A binder for this site on an archaeal thioredoxin faces a mixed chemical problem: it must cover exposed nonpolar side chains while accommodating the acidic, basic and amide groups around them. Our starting point is a helical minibinder of 83 residues. All structures and effects described here come from computational prediction, not measurement.

Target sequence: MIKEFDGDFEVIKRAKHALLWFSSPGCPPCKMIEPFMHELSERYKEVEFWEVDIEKYPRVAQTFEILNVPTLVYLKKGGEVDRQNLVRRKEEVEERLKKLLKV

Starting binder: MLPGETPAEAAERIMRRLRREGTLGDDDFRLLGRIIKDNPEDDRLMDLVERILIEEAAKNNDPQFIKSFRALRAESRRLAREQ

Modelled complex:
């Protein structure tokens, strides 16, 4: 399940593993990846999936130095360990999810 | 940034890579975002960064960059003025 970011970043910081999906309304590439983002969220339940609207939360986008959408940021215990700009393919995301879950 | 490299030098290096290779990697985008975040009131540097993003957008059909650049710069200027 993908959760919609609601302004409470402390919940995300406490997650063992999280994926932040930065998006915006009217972003065709964001819509194109949406089906496989939902699929992966159901398959990788150990990872908390959060969608962050950069137009609603420009301060969060600024903190993460987000320059484009879609951008995925991978967190371990609130710390960024990886990121992907301009994601197009499910395989790219799944590869990074597997890396995130390895010790 | 490379050791001893200024933000302007980093931006010029990224521009050269874009012109040579036609695309930028994740580390390049992160570094540009950091340059904007840390230097939002440096007009000359921001013009250079904007030119990089215009070229990338044209080469790779990524029109969202101009909107994102302006948003990130504006928020960074606001925060700098709030201390």

Each trial modifies the reference, the best design so far. Residues belong to the binder unless marked as the target's.

## Trial 1: Asp26Glu + Leu72His

Asp26, in helix 2, hydrogen-bonds to target Asn85 and pairs with target Arg96; Leu72, in helix 4, touches target Gln62. The mutations are predicted to leave a much poorer binder. No reliable complex emerges, so neither can be blamed individually.

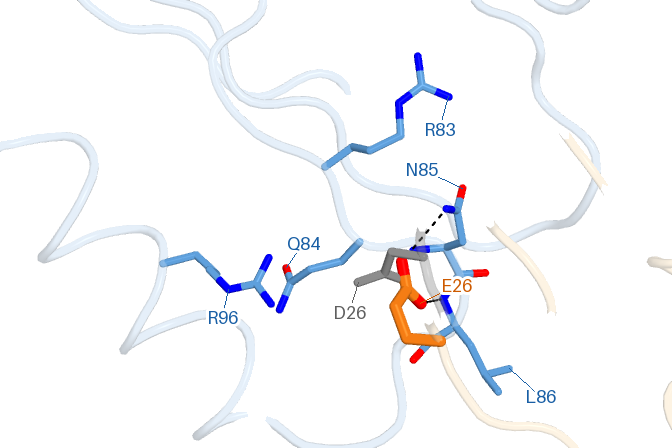
Asp26Glu (old side chain gray, new orange) beside target Gln84, Asn85 and Arg96 (blue). Each close-up shows one of several predicted models, with close polar atoms joined by dashes; the description keeps to bonds found in a majority of the models.

## Trial 2: Leu79Val

Leu79, in helix 4, lies against target Arg59 and Gln62. Calculations indicate that valine favors complex formation, and it enters the reference. Val79 keeps only the Arg59 contact, while Glu75 gains a salt bridge to that arginine, perhaps because the shorter neighbor leaves room.

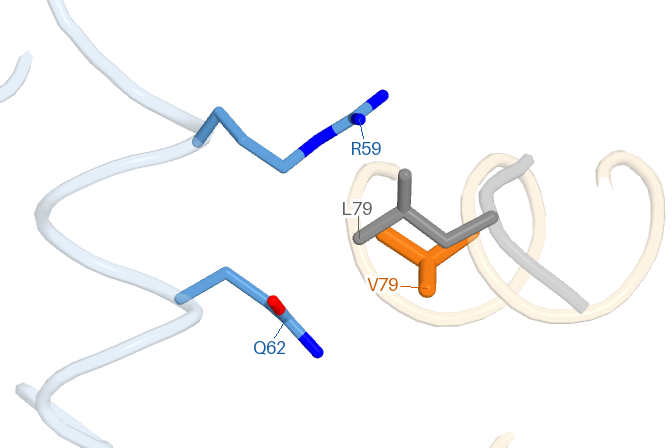
Leu79Val beside target Arg59 and Gln62.

## Trial 3: Glu75Phe

Besides that salt bridge, Glu75 contacts target Pro58 and Gln62. The predicted consequence of phenylalanine is a loss in binding. The ring touches the same residues but cannot pair with a charge, a likely cost, and Val79 loses contact with target Arg59.

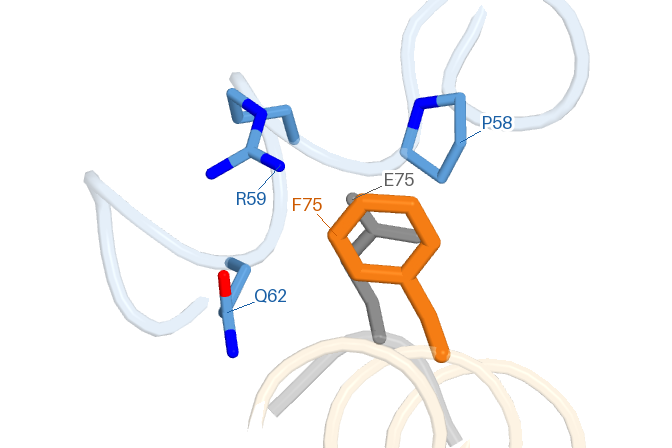
Glu75Phe beside target Pro58, Arg59 and Gln62.

## Trial 4: Ala71Leu

Ala71, in helix 4, makes no lasting target contact. Leucine makes a better binder in the model and is retained. It reaches target Ile54 and Glu55, probably burying surface that a methyl group leaves exposed.

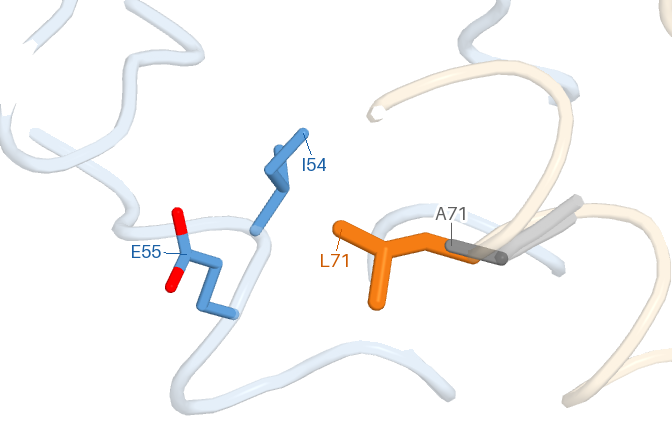
Ala71Leu beside target Ile54 and Glu55.

## Trial 5: Phe29Tyr + Arg30Tyr

In helix 2, Phe29 rests on target Asn85 and Leu86, while Arg30 forms salt bridges with target Glu65 and Glu80. With two tyrosines, the design is expected to bind far less strongly. Tyr29 keeps its neighbors, but Tyr30 touches only target Arg83. Lost charge pairing or an awkwardly buried hydroxyl could be responsible.

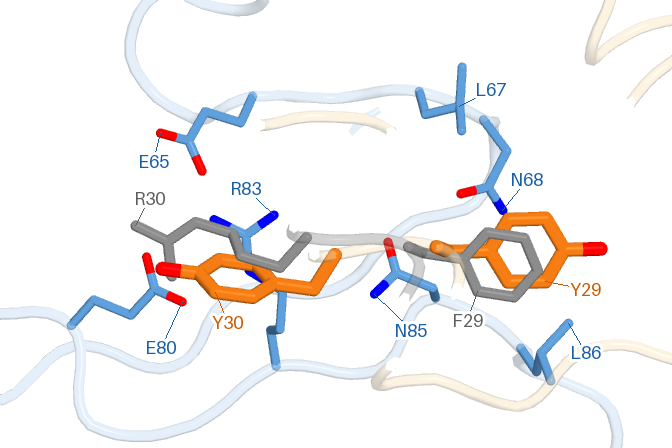
Phe29Tyr + Arg30Tyr beside target Glu65, Glu80, Arg83, Asn85 and Leu86.

## Trial 6: Arg34Asn

Arg34, in helix 2, also pairs with target Glu65. Against the reference, asparagine is predicted to give a much poorer binder. Asn34 hydrogen-bonds to the glutamate, but both its own salt bridge and that of Arg30 to this residue disappear. A short, neutral amide may suit this acidic spot less well.

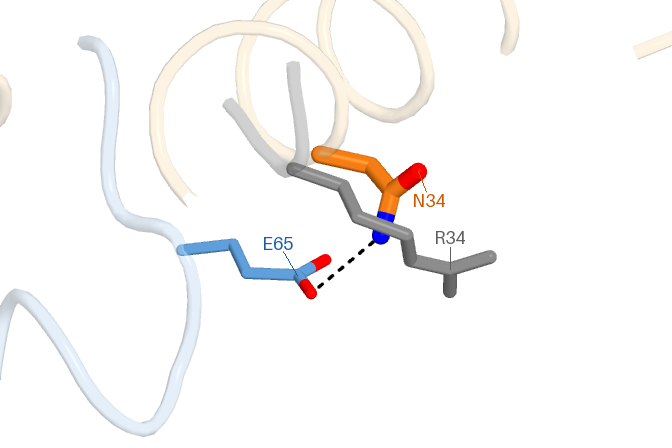
Arg34Asn beside target Glu65.

## Trial 7: Leu53Val + Leu71Phe

Leu53, in helix 3, touches target Leu67; Leu71 meets target Ile54 and Glu55. Calculations indicate that the pair favors association, and both are kept. Val53 loses steady contact, but Ile36 now touches target Leu67, and Phe71 extends to target Pro58. The ring's broader coverage may explain the gain, although neither mutation is tested alone.

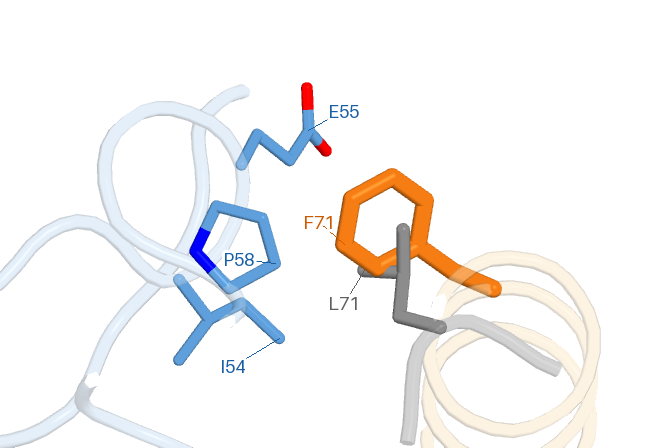
Leu71Phe beside target Ile54, Glu55 and Pro58.

## Trial 8: Phe29Arg + Glu56Lys

Phe29 now lies against target Asn68, Asn85 and Leu86, and Glu56, in helix 3, grazes that leucine. The computed result is a large loss in binding, with no dependable structure. Replacing a ring with a charge beside nonpolar surface is plausibly costly, but the charge reversal may contribute.

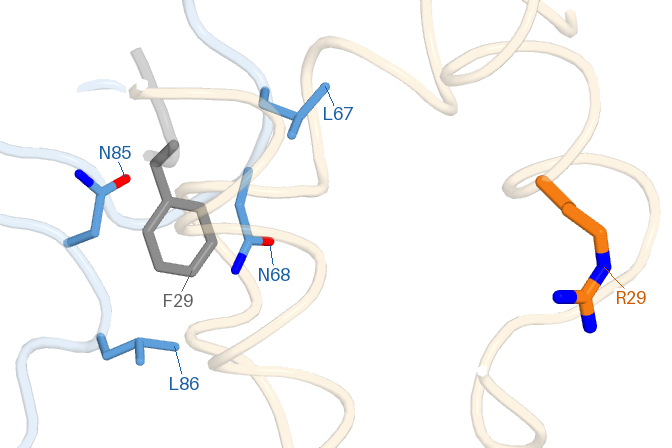
Phe29Arg, overlaid on the reference pose, near target Leu67, Asn68, Asn85 and Leu86.

## Trial 9: Arg30Lys + Phe65Thr

Arg30 bridges target Glu65 and Glu80; Phe65, in helix 4, covers target Leu67 and Asn68. The model rates the variant an approximately equivalent binder, so the reference stands. Lys30 still pairs with target Glu80, and Thr65 keeps both neighbors, which may suffice. Positions 30 and 34 both lose their bridges to target Glu65, so those bridges alone cannot readily explain trial 6.

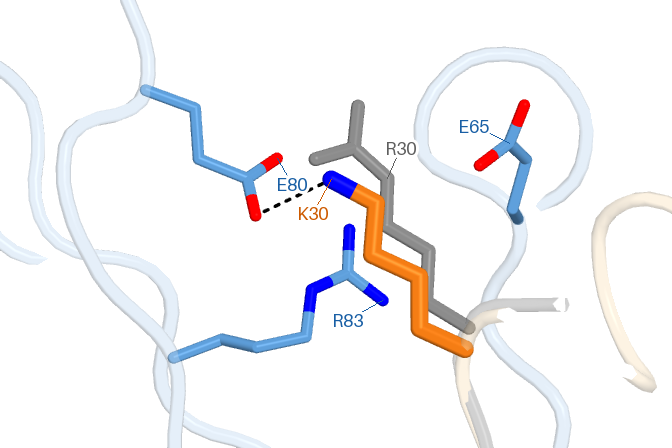
Arg30Lys beside target Glu65, Glu80 and Arg83.

## Trial 10: Val79Gln

Val79 touches target Arg59. With glutamine, the design is expected to bind about as strongly, and valine stays. Gln79 keeps the contact and adds a hydrogen bond to target Gln62, which may merely replace bonds to water.

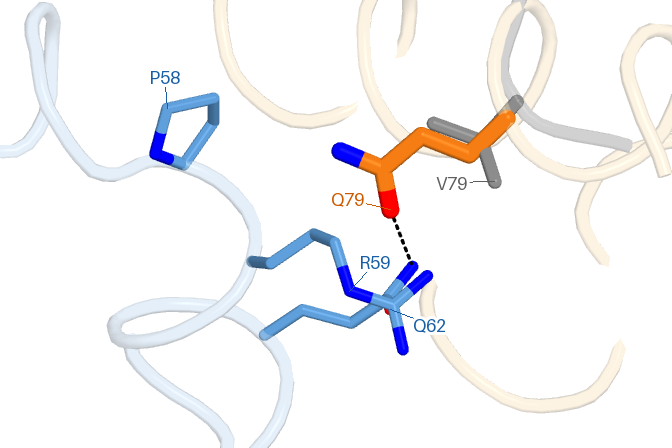
Val79Gln beside target Pro58, Arg59 and Gln62.

## Trial 11: Leu32Trp + Ser76Thr

Leu32, in helix 2, meets target Leu67; Ser76, in helix 4, hydrogen-bonds to target Gln62. The pair is predicted to leave a much poorer binder. Both new residues touch the same partners, but position 76 loses its hydrogen bond, and Asp26 and Asp62 each lose one. Crowding by tryptophan is possible, though threonine may share responsibility.

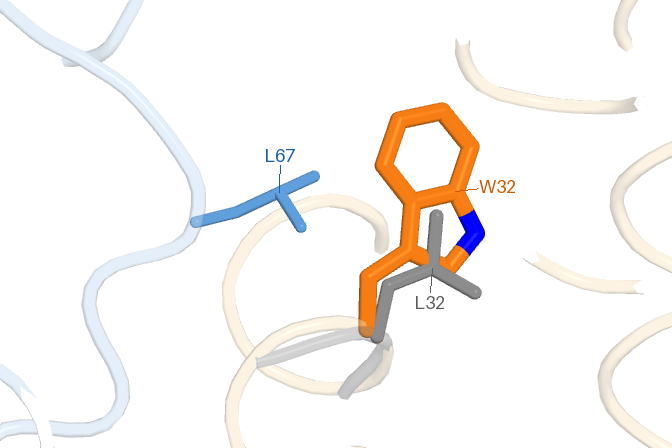
Leu32Trp beside target Leu67.

## Trial 12: Arg30Asp + Gly33Trp

Arg30 pairs with two target glutamates, and nearby Gly33 lightly brushes target Glu65, Ile66 and Leu67. Calculations indicate that the mutations strongly disfavor complex formation. Without a trustworthy structure, we can only suspect that aspartate repels the glutamates or that tryptophan lacks room.

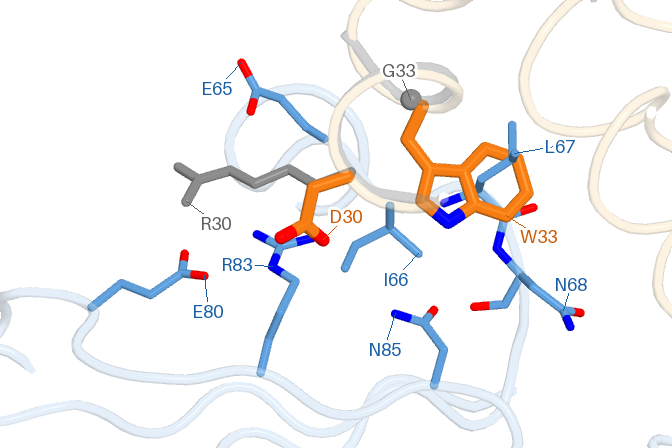
Arg30Asp + Gly33Trp, overlaid on the reference pose, near target Glu65, Ile66, Leu67 and Glu80.

## Trial 13: Phe65Ile + Ser68Ile

Phe65 contacts target Leu67 and Asn68; Ser68, one turn along helix 4, touches only the latter. The predicted consequence is a gain in binding, and both mutations enter the reference. Ile65 keeps both partners, while Ile68 reaches target Ile54, Leu67, Asn68 and Val69. Added nonpolar burial is a likely benefit, although the contributions are not separated.

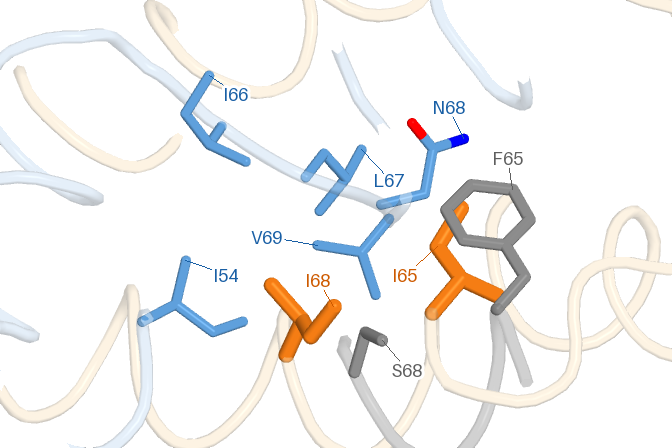
Phe65Ile + Ser68Ile beside target Ile54, Leu67, Asn68 and Val69.

## Trial 14: Ile65Val

Ile65 spans target Leu67 and Asn68. Valine, one carbon smaller, makes a much poorer binder in the model. It retains only the leucine contact, and nearby Asn61, Asp62 and Gln64 each lose an interaction. Contact with target Asn68 may matter more than size, since the similarly small threonine preserves it in trial 9.

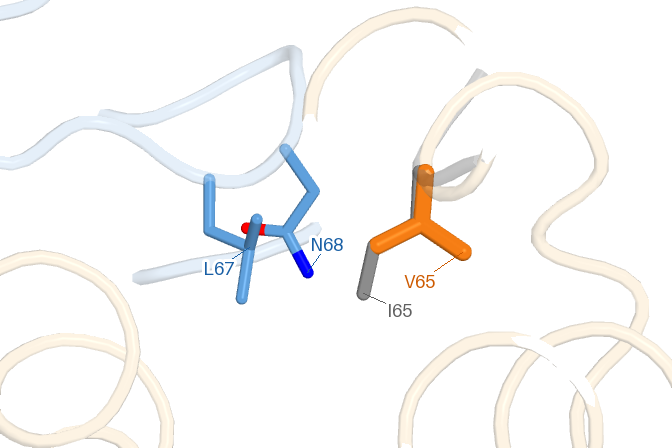
Ile65Val beside target Leu67 and Asn68.

## Trial 15: Leu32Arg

Leu32 rests against target Leu67. With arginine here, the design is expected to bind far less strongly. No convincing complex is found, probably because burying a charge against leucine is expensive.

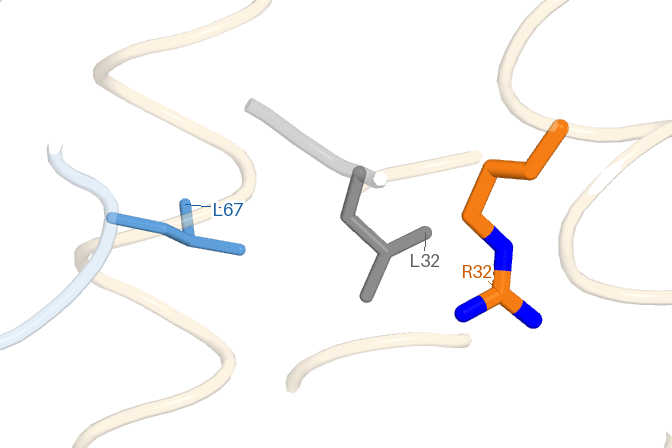
Leu32Arg, overlaid on the reference pose, near target Leu67.

## Trial 16: Pro63Val + Phe69Glu

Pro63, in a loop, touches target Pro29; Phe69, in helix 4, scarcely reaches target Leu67. The pair is predicted to leave a much poorer binder, with no well-defined placement. These sparse contacts explain little, though losing a rigid proline or a nonpolar ring might disturb the binder's own fold.

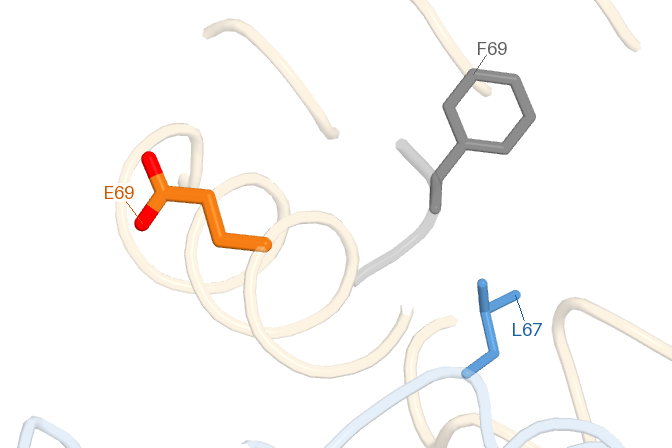
Phe69Glu, overlaid on the reference pose, near target Leu67.

## The resulting design

The best design, from trial 13, carries Leu53Val + Phe65Ile + Ser68Ile + Ala71Phe + Leu79Val and is predicted to bind far better than the start.

Final binder: MLPGETPAEAAERIMRRLRREGTLGDDDFRLLGRIIKDNPEDDRLMDLVERIVIEEAAKNNDPQIIKIFRFLRAESRRVAREQ

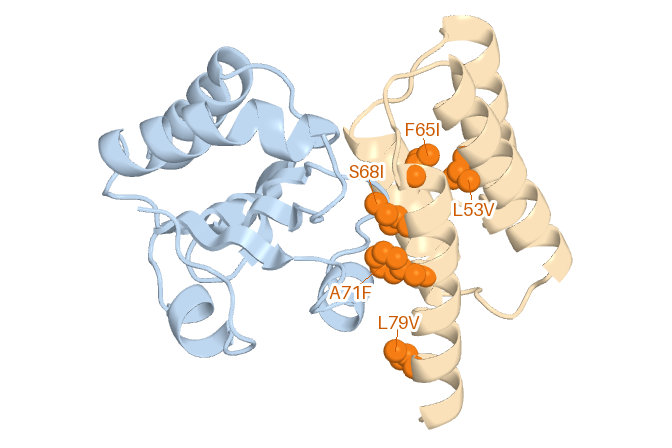
The final complex, with the target pale blue, the binder pale orange and side chains that differ from the start as orange spheres.

The predictions favor nonpolar coverage of target Leu67, Ile54 and Pro58: leucine at binder position 32, isoleucines at 65 and 68, and a large hydrophobic residue at 71. Phe29 covers target Leu86. Around this center they favor complementary charges, with Asp26 facing target Arg96, basic residues at 30 and 34 facing target Glu80 and Glu65, and Glu75 facing target Arg59. Position 79 accepts valine or glutamine.

The single mutations argue against arginine at 32, valine at 65, and removing the charge at 34 or 75. Less conclusively, the paired mutations caution against tryptophan at 32 or 33, losing the positive charge at 30, and replacing Phe29 or Phe69 with charged residues.